# A minibinder against the ribonuclease P protein

A surface that mixes positive charges, nonpolar patches and an exposed β-strand poses a threefold chemical problem: a partner must accommodate the charges, cover the patches and satisfy the backbone's hydrogen bonds. The target here, the protein component of ribonuclease P from an unclassified Armatimonadota bacterium, presented such a surface to a 66-residue minibinder. Every structure and every verdict on binding below came from computation, not from measurement.

Target sequence: MLPSASRLKHKSGFAAVYAKGRSCATDLVVVYASRNRTSITRIGFSVSRKVGRAVERNRTKRVLREAMRRMLAELAGGYDLVVIARPPAANASFSDIRASLRTLLRRSGVLKGGRDS

Starting binder: MFEEMLEELVEFAREQGEPELAELIAKELSEMDFEFIVQGGEPTEEDIEFFFGLMFNFFKDLLKEQ

Folding the sequences together gives this model.
């Protein structure tokens, strides 16, 4: 069993991200973003249980991942991102999800030059 | 690893005085589909940490919508 102090090391990390995290949303997706201390942007994806059954959630997750992969070159470094599909995303086209993601990434200041533009 | 970090996030919610949030996280996060785009293929402990930190914000917002 790990000592209590070892188990608590992640809590300070949680607190730091929680305090600095920002969000914005469309009806299709939510983006949570926080600055990190590196030059690397890290991306996690999740799909709400309300999106549907496992097959529908897996498809939606793959669509989100592919949309973000195509935008990787446009992302500024130094951000932690979590992208979450909302229930309407299950019925949305790839193009609509991509447009929502671009809008949210611009609002979050994560796109290269986006906030200055 | 993952289970240990989930338990820590649940305890973090309780320490914040959010027992309903702690219950929601414990119930939902363990069953959510998630995936990472990370350098090097496998997510590190640090990668999972940031994800859980931001998911805390998501679940807090989700609780408010109920």
């Amino acid at each position: 069993m790990l000592p209590s102090a070892s188990r608590l090391k992640h809590k300070s990390g949680f607190a730091a991200v929680y305090a600095k995290g920002r969000s914005c949303a469309t009806d299709l997706v939510v983006v949570y973003a926080s600055r990190n201390r590196t030059s690397i942007t890290r991306i996690g994806f999740s799909v709400s249980r309300k999106v549907g059954r496992a097959v529908e959630r897996n498809r939606t997750k793959r669509v989100l991942r592919e949309a973000m992969r195509r935008m990787l070159a446009e992302l500024a470094g130094g951000y932690d991102l979590v992208v979450i599909a909302r229930p309407p995303a299950a019925n949305a086209s790839f193009s609509d999800i991509r447009a929502s993601l671009r809008t949210l990434l611009r609002r979050s200041g994560v796109l290269k030059g986006g906030r200055d533009s | 690893m993952f289970e240990e970090m989930l338990e820590e996030l649940v305890e973090f919610a309780r320490e914040q005085g959010e027992p309903e949030l702690a219950e929601l996280i414990a119930k939902e996060l363990s069953e959510m589909d998630f995936e990472f785009i990370v350098q090097g293929g496998e997510p590190t402990e640090e990668d999972i940490e940031f994800f859980f930190g931001l998911m805390f914000n998501f679940f807090k917002d989700l609780l408010k919508e109920q």

The binder comprised two helices, a strand and a third helix. Its strand paired with the target's Ile43 to Val47, its third helix lay across the target's sheet, and its first helix reached the target's Phe14. Each variant was built on the running best, initially this starting design, and replaced it only if predicted to be better. Mutated positions always belong to the binder.

## The sheet and its flanking helices

With aspartate in place of Glu11, leucine in place of Ile37 and alanine in place of Leu54, the predicted affinity fell. Asp11 gained a salt bridge to the target's Arg7, and Leu37 kept the strand pairing. Leu54, however, had covered the target's Val17, Tyr32, Asp80, Leu81 and Val82, of which alanine reached only Tyr32 and Val82. That lost packing was a plausible cause, though it was not tested alone.

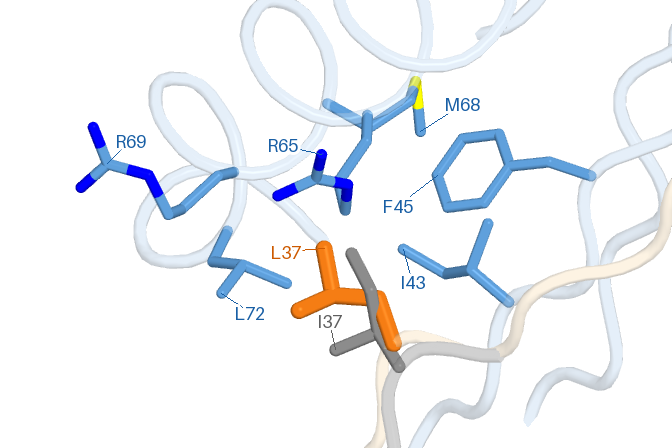
Leucine in place of Ile37 near the target's Ile43, Phe45 and Leu72, with the old side chain gray, the new one orange and target residues blue. These views use one predicted model apiece and draw its polar contacts as dashes; the text follows the consensus of the predictions, so the two can differ.

A variant with tyrosine in place of Glu11 was predicted to perform like the running best. The glutamate had no steady partner, whereas the ring rested against the target's Pro3 and Leu8. Extra contact at this margin apparently counted for little.

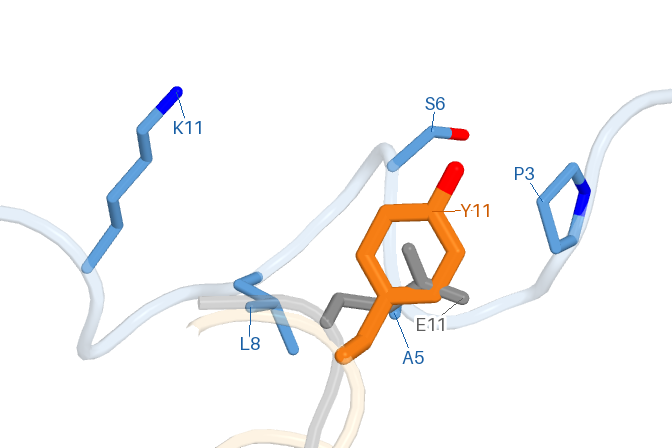
Tyrosine in place of Glu11, with the target's Pro3, Leu8 and Lys11.

Grafting on leucine in place of Phe50 loosened the modelled grip. The ring had lain against the target's Arg42, Ile43 and Asp80, while leucine only grazed its surroundings. This single mutation suggested that the spot needed a large, flat side chain, such as can stack against an arginine.

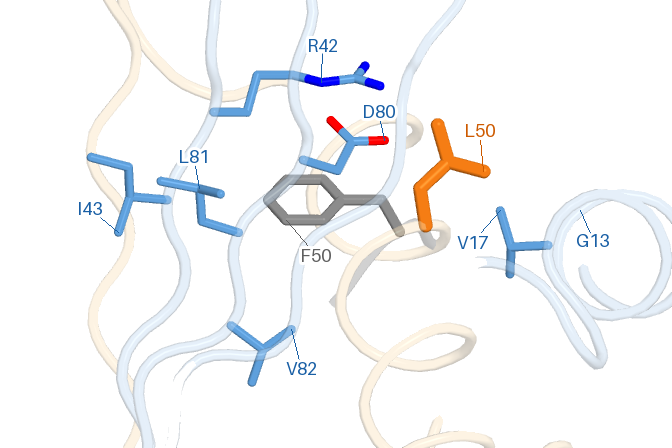
Leucine in place of Phe50, with the target's Arg42, Ile43 and Asp80.

With isoleucine in place of Met32 and tryptophan in place of both Asp47 and Gly53, the predicted affinity fell sharply, and the binder could not be placed reliably. Met32 had touched the target's Ser48, Asp47 had paired with its Arg42, and Gly53 had skimmed its Phe14, Val17 and Tyr18. Either the lost charge pair or crowding by the bulky indoles could have been responsible.

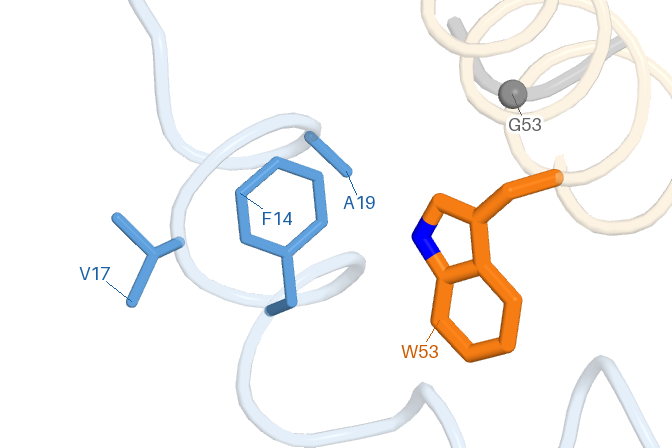
Tryptophan in place of Gly53, with the target's Phe14, Val17 and Ala19.

## The face toward the target's amino-terminal region

A variant carrying methionine in place of Glu28, arginine in place of Glu46 and lysine in place of Glu49 roughly matched the running best in prediction. Position 28 lost its salt bridge to the target's Arg49, and Arg46 found no steady partner. Of the target's His10, Gly13 and Phe14, position 49 kept only Gly13. The binder shifted and its Glu31 gained a backbone hydrogen bond to the target's Arg49, perhaps compensating.

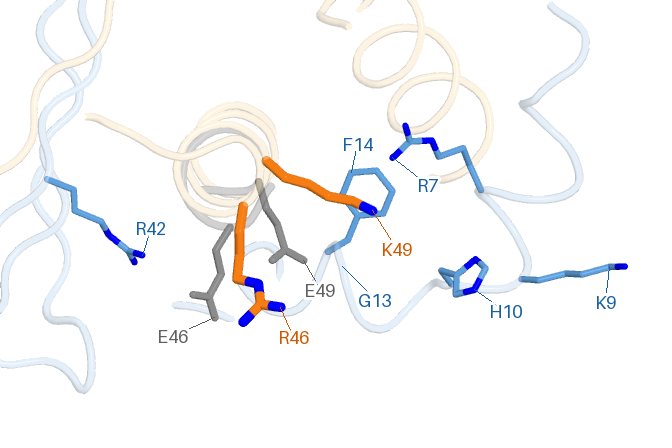
Lysine in place of Glu49 and arginine in place of Glu46, with the target's His10, Gly13, Phe14 and Arg42.

Introducing aspartate in place of Glu8, methionine in place of Phe50 and leucine in place of Phe52 weakened the computed grip. Asp8 added polar bonds to the target's Arg7 and His10, and Leu52 still met its Phe14. Met50 retained the target's Arg42 and Asp80 but lost Ile43. The result was consistent with a need for the ring at position 50, without isolating it.

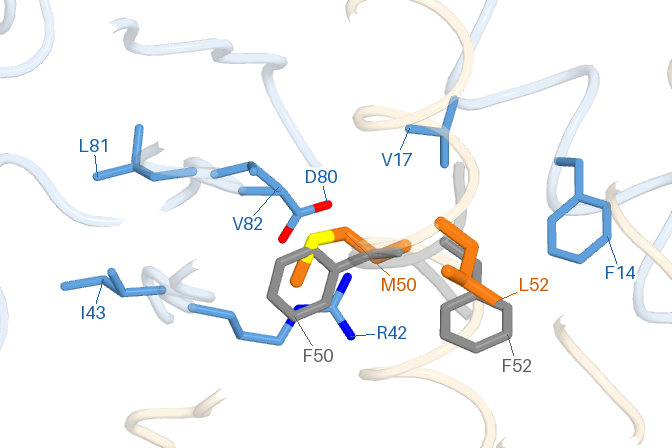
Methionine in place of Phe50 and leucine in place of Phe52, with the target's Phe14, Arg42, Ile43 and Asp80.

With phenylalanine in place of Leu9, the expected affinity stayed about where it was. Both side chains leaned on the target's Phe14, so a leucine seemed to supply as much nonpolar surface as this contact could use.

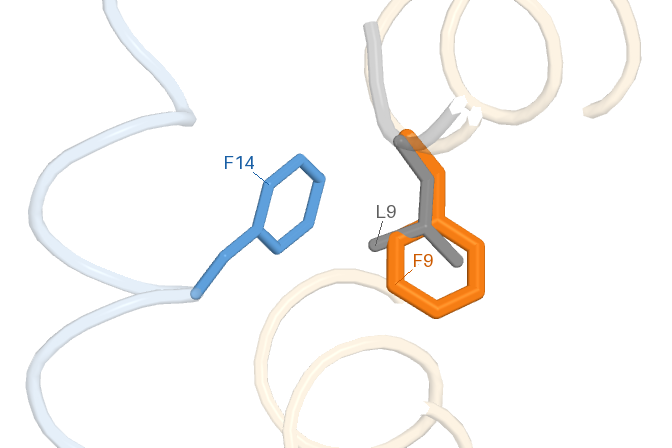
Phenylalanine in place of Leu9, with the target's Phe14.

A variant with arginine in place of Ile37, isoleucine in place of Glu46 and leucine in place of Phe56 was predicted to underperform the running best, and yielded no trustworthy complex. Glu46 had hardly engaged the target, and Phe56 had rested on the target's Tyr18. Ile37 had nestled against the target's Ile43, Phe45 and Arg65, where a positive charge would probably face both burial and repulsion.

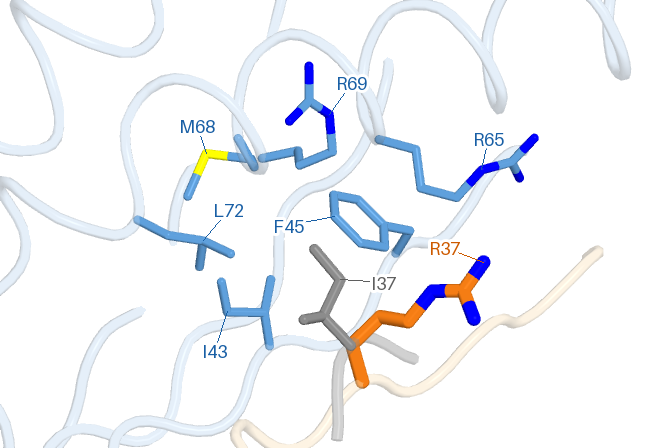
Arginine in place of Ile37, with the target's Ile43, Phe45, Arg65 and Arg69.

Grafting on isoleucine in place of Glu4, glycine in place of Glu45 and histidine in place of Phe56 left the modelled grip essentially unchanged. Position 4 stayed clear of the target, glycine gave up a hydrogen bond to the target's His10, and His56 touched the target's Val17 instead of Tyr18. None of the original side chains appeared indispensable.

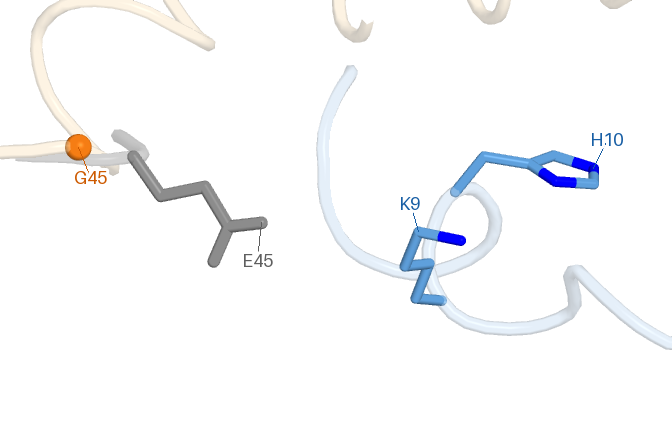
Glycine in place of Glu45, with the target's Lys9 and His10.

With methionine in place of Glu45, alanine in place of Asp47 and glutamine in place of Glu49, the predicted affinity dropped steeply, leaving no dependable binding arrangement. Both glutamates had touched the target's His10, but each had been replaced before without evident cost. Suspicion therefore fell on the salt bridge from Asp47 to the target's Arg42, although removing so much negative charge beside a basic surface may also have mattered.

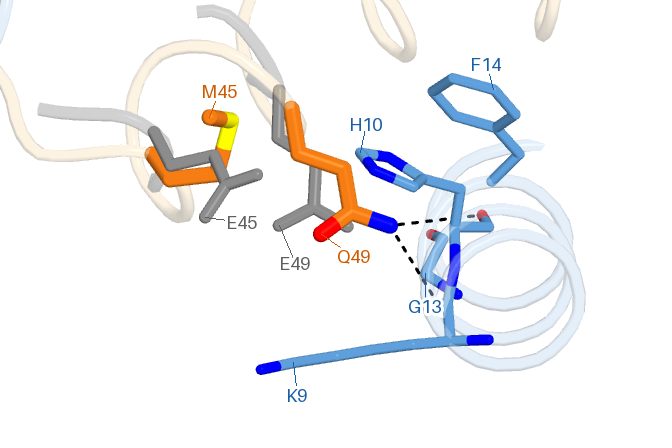
Glutamine in place of Glu49 and methionine in place of Glu45, with the target's His10, Gly13 and Phe14.

## The paired strand and neighboring side chains

A variant with aspartate in place of Glu35 was predicted to outperform the running best, and replaced it. The shorter side chain preserved the backbone pairing with the target's Phe45, the contact with its Lys61 and the salt bridge to its Arg65, and now also packed against Phe45. Aspartate may have held the same charge more snugly, with less flexibility to surrender on binding.

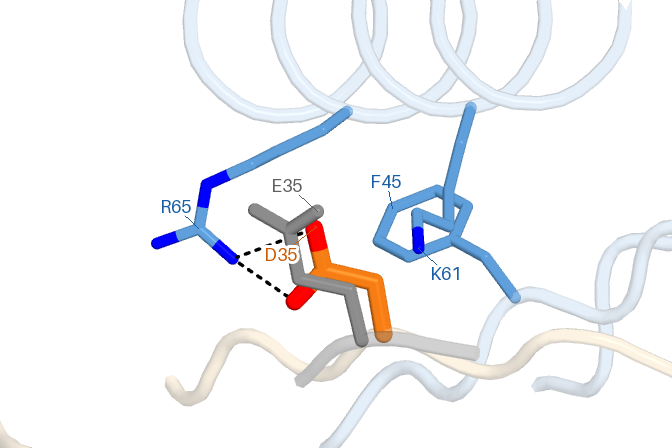
Aspartate in place of Glu35, with the target's Phe45, Lys61 and Arg65.

Adding serine in place of Met1, glutamate in place of Phe12 and arginine in place of Lys60 improved the computed grip, and all three were carried forward. Positions 1 and 60 had no steady target contact before or after. Phe12 had touched the target's Val17, whereas Glu12 merely brushed its Leu8. The contacts did not explain the gain, though an extra acid near a basic surface might have helped.

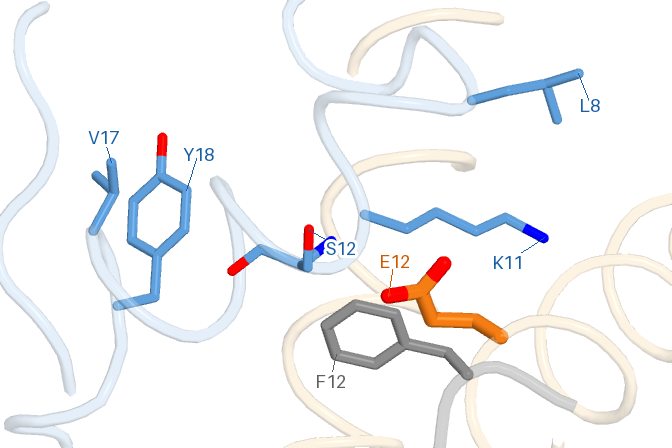
Glutamate in place of Phe12, with the target's Leu8, Lys11 and Val17.

With isoleucine in place of Met5, leucine in place of Ile37 and leucine in place of Met55, the predicted affinity rose, making this variant the running best. Ile5 had no steady partner, and Leu55 touched the target's Val82 more lightly than methionine had. Leu37 kept the target's Ile43, Phe45, Met68, Arg69 and Leu72, losing Arg65. Elsewhere, the binder's Glu49 gained a hydrogen bond to the target's Ser12. Since Leu37 had also appeared in a weaker variant, it could not simply be credited.

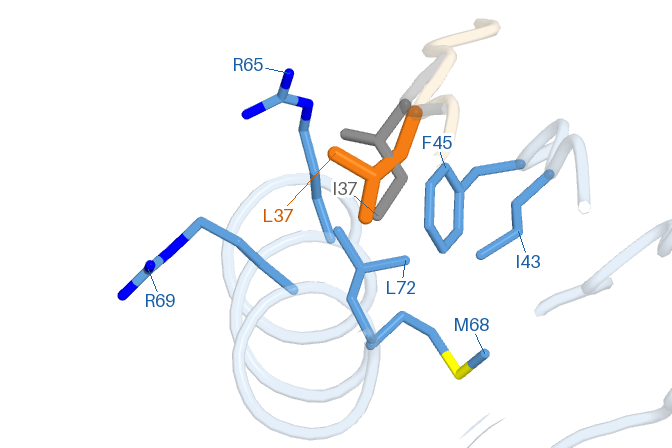
Leucine in place of Ile37, with the target's Ile43, Phe45, Met68, Arg69 and Leu72.

A variant bearing tryptophan in place of Phe34, valine in place of Asp35 and isoleucine in place of Leu55 fell short of the running best in prediction. Trp34 spread beyond the target's Ser46 to its Gly44, Phe45, Val82 and Ile84, and Ile55 settled on Val82. However, Val35 could not form the salt bridge to the target's Arg65, and the binder shifted, breaking the backbone pairing between its Asp33 and the target's Val47. The added packing apparently did not repay these losses.

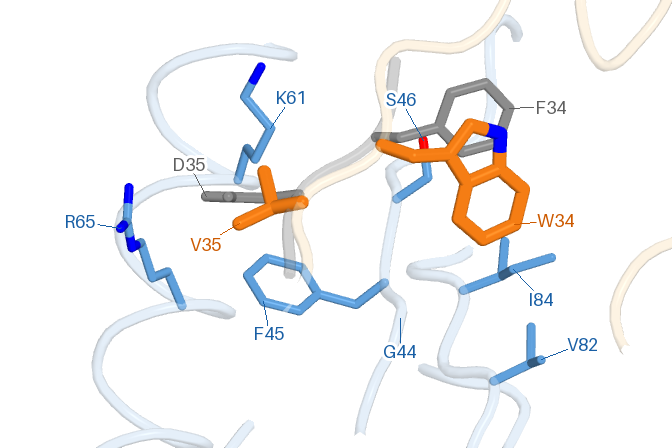
Valine in place of Asp35 and tryptophan in place of Phe34, with the target's Phe45, Ser46, Arg65 and Val82.

Grafting on lysine in place of Leu9, asparagine in place of Asp35 and arginine in place of Phe51 greatly loosened the modelled grip, and no credible complex emerged. Leu9 had covered the target's Phe14, and Phe51 its Gly44 and Val82. The variant thus aimed positive charges at nonpolar patches while neutralizing the partner of the target's Arg65, and any of these changes could have been costly.

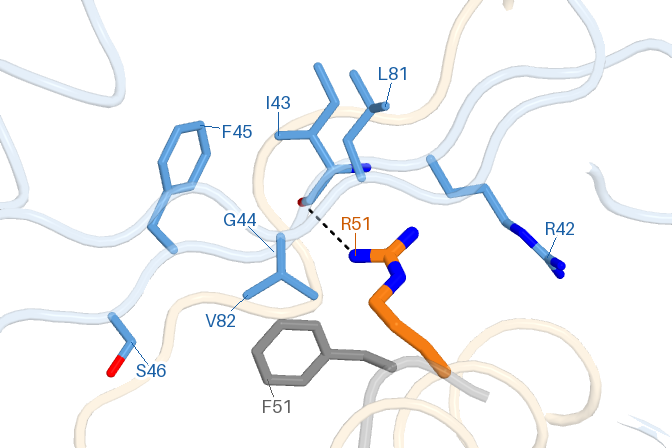
Arginine in place of Phe51, with the target's Gly44, Ser46 and Val82.

## The charged rim and the ends of the strand

With aspartate in place of Glu12, glutamine in place of Glu28 and lysine in place of Glu31, the expected affinity fell. In the running best, Glu12 had come to bond with the target's Arg7 and Tyr18, while the shorter Asp12 only touched its Phe14. Gln28 lost a salt bridge to the target's Lys50, and Lys31 kept only the backbone bond to its Arg49. Position 28 had shed its charge harmlessly before, so positions 12 and 31, or the combined loss, seemed likelier causes.

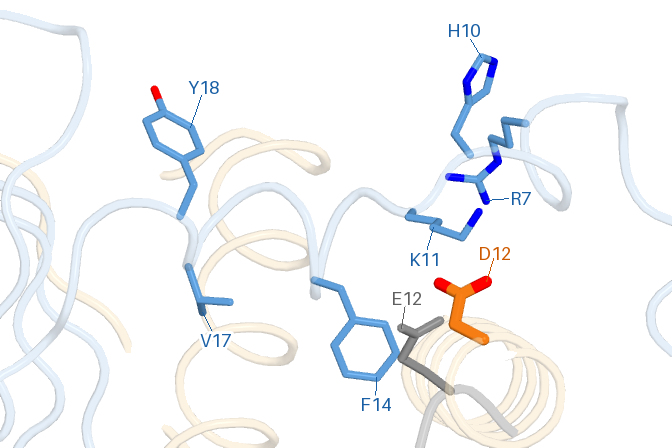
Aspartate in place of Glu12, with the target's Arg7, Phe14 and Tyr18.

A variant with alanine in place of Glu8 was predicted to do about as well as the running best. Contacts with the target's His10 and Phe14 gave way to a faint touch on its Leu8, suggesting that they had contributed little.

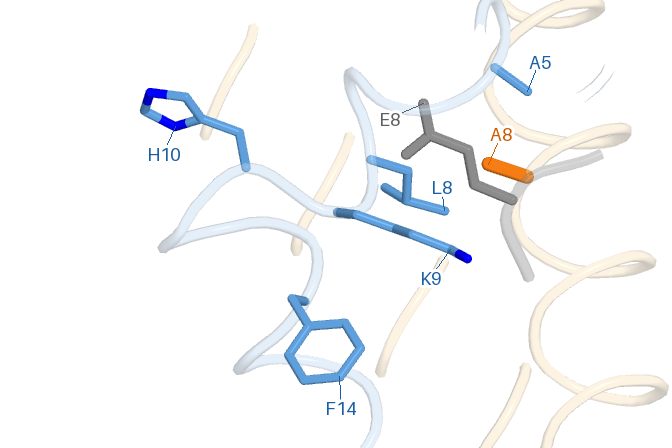
Alanine in place of Glu8, with the target's Leu8, His10 and Phe14.

Introducing arginine in place of Leu37, lysine in place of Glu46 and phenylalanine in place of Asp47 severely weakened the computed grip, and the binder's placement became uncertain. Glu46 had only skimmed the target's Ser12, and its position had tolerated a positive charge earlier. The likelier culprits were a charge in the pocket of the target's Ile43, Phe45, Met68 and Leu72, and the lost salt bridge to its Arg42.

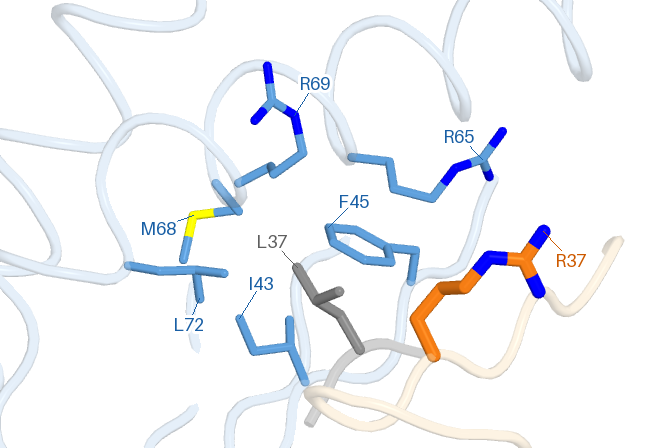
Arginine in place of Leu37, with the target's Ile43, Phe45, Met68 and Leu72.

With alanine in place of Leu9 and tryptophan in place of both Glu31 and Phe36, the predicted affinity fell sharply, again without a reliable complex. Leu9 had packed against the target's Phe14, Glu31 had paired with its Arg49, and Phe36 had lain over its Gly44. Lost packing, a lost charge and crowding along the strand were all possible explanations.

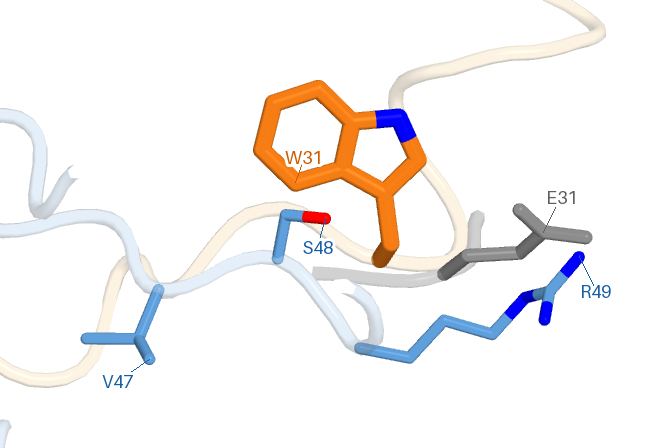
Tryptophan in place of Glu31, laid onto the earlier design's pose, with the target's Val47, Ser48 and Arg49.

## What the target asks of a binder

The best design carried Ser1, Ile5, Glu12, Asp35, Leu37, Leu55 and Arg60. Its modelled interface was confident, and it was predicted to bind far better than the starting design.

Final binder: SFEEILEELVEEAREQGEPELAELIAKELSEMDFDFLVQGGEPTEEDIEFFFGLLFNFFRDLLKEQ

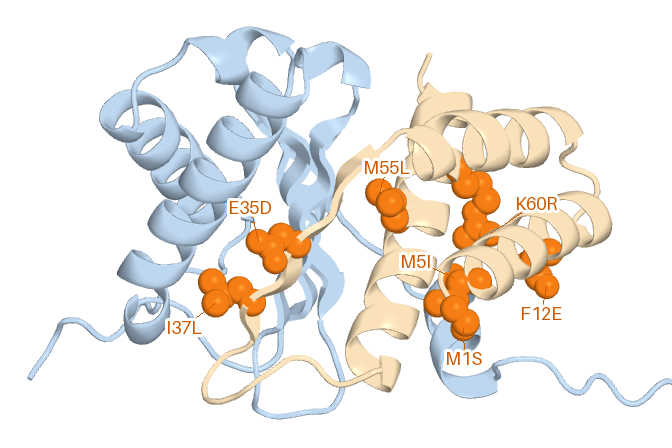
The whole final complex, with the target pale blue, the binder pale orange and side chains that differ from the start as orange spheres.

The predictions favored a binder strand paired with the target's Ile43, Phe45 and Val47, supported by nonpolar side chains. On the binder, these were an aromatic ring at position 50 against the target's Arg42, leucine or isoleucine at 37 in the pocket beside its Met68 and Leu72, Phe51 and Leu54 over its Val82, and leucine or phenylalanine at 9 against its Phe14.

They also favored acids facing particular target arginines: Asp35 at Arg65, Asp47 at Arg42, Glu31 at Arg49 and Glu12 at Arg7. Single mutations supported the preferences at binder positions 35 and 50, while most others were inferred from combinations. Binder positions 8 and 11 were permissive, as 28, 45, 46, 49 and 56 appeared to be in some combinations.

On this evidence, the changes to avoid were removing those key acids, shrinking the side chains that cover the sheet, placing positive charges against nonpolar patches, and forcing tryptophan into close quarters along the strand or third helix.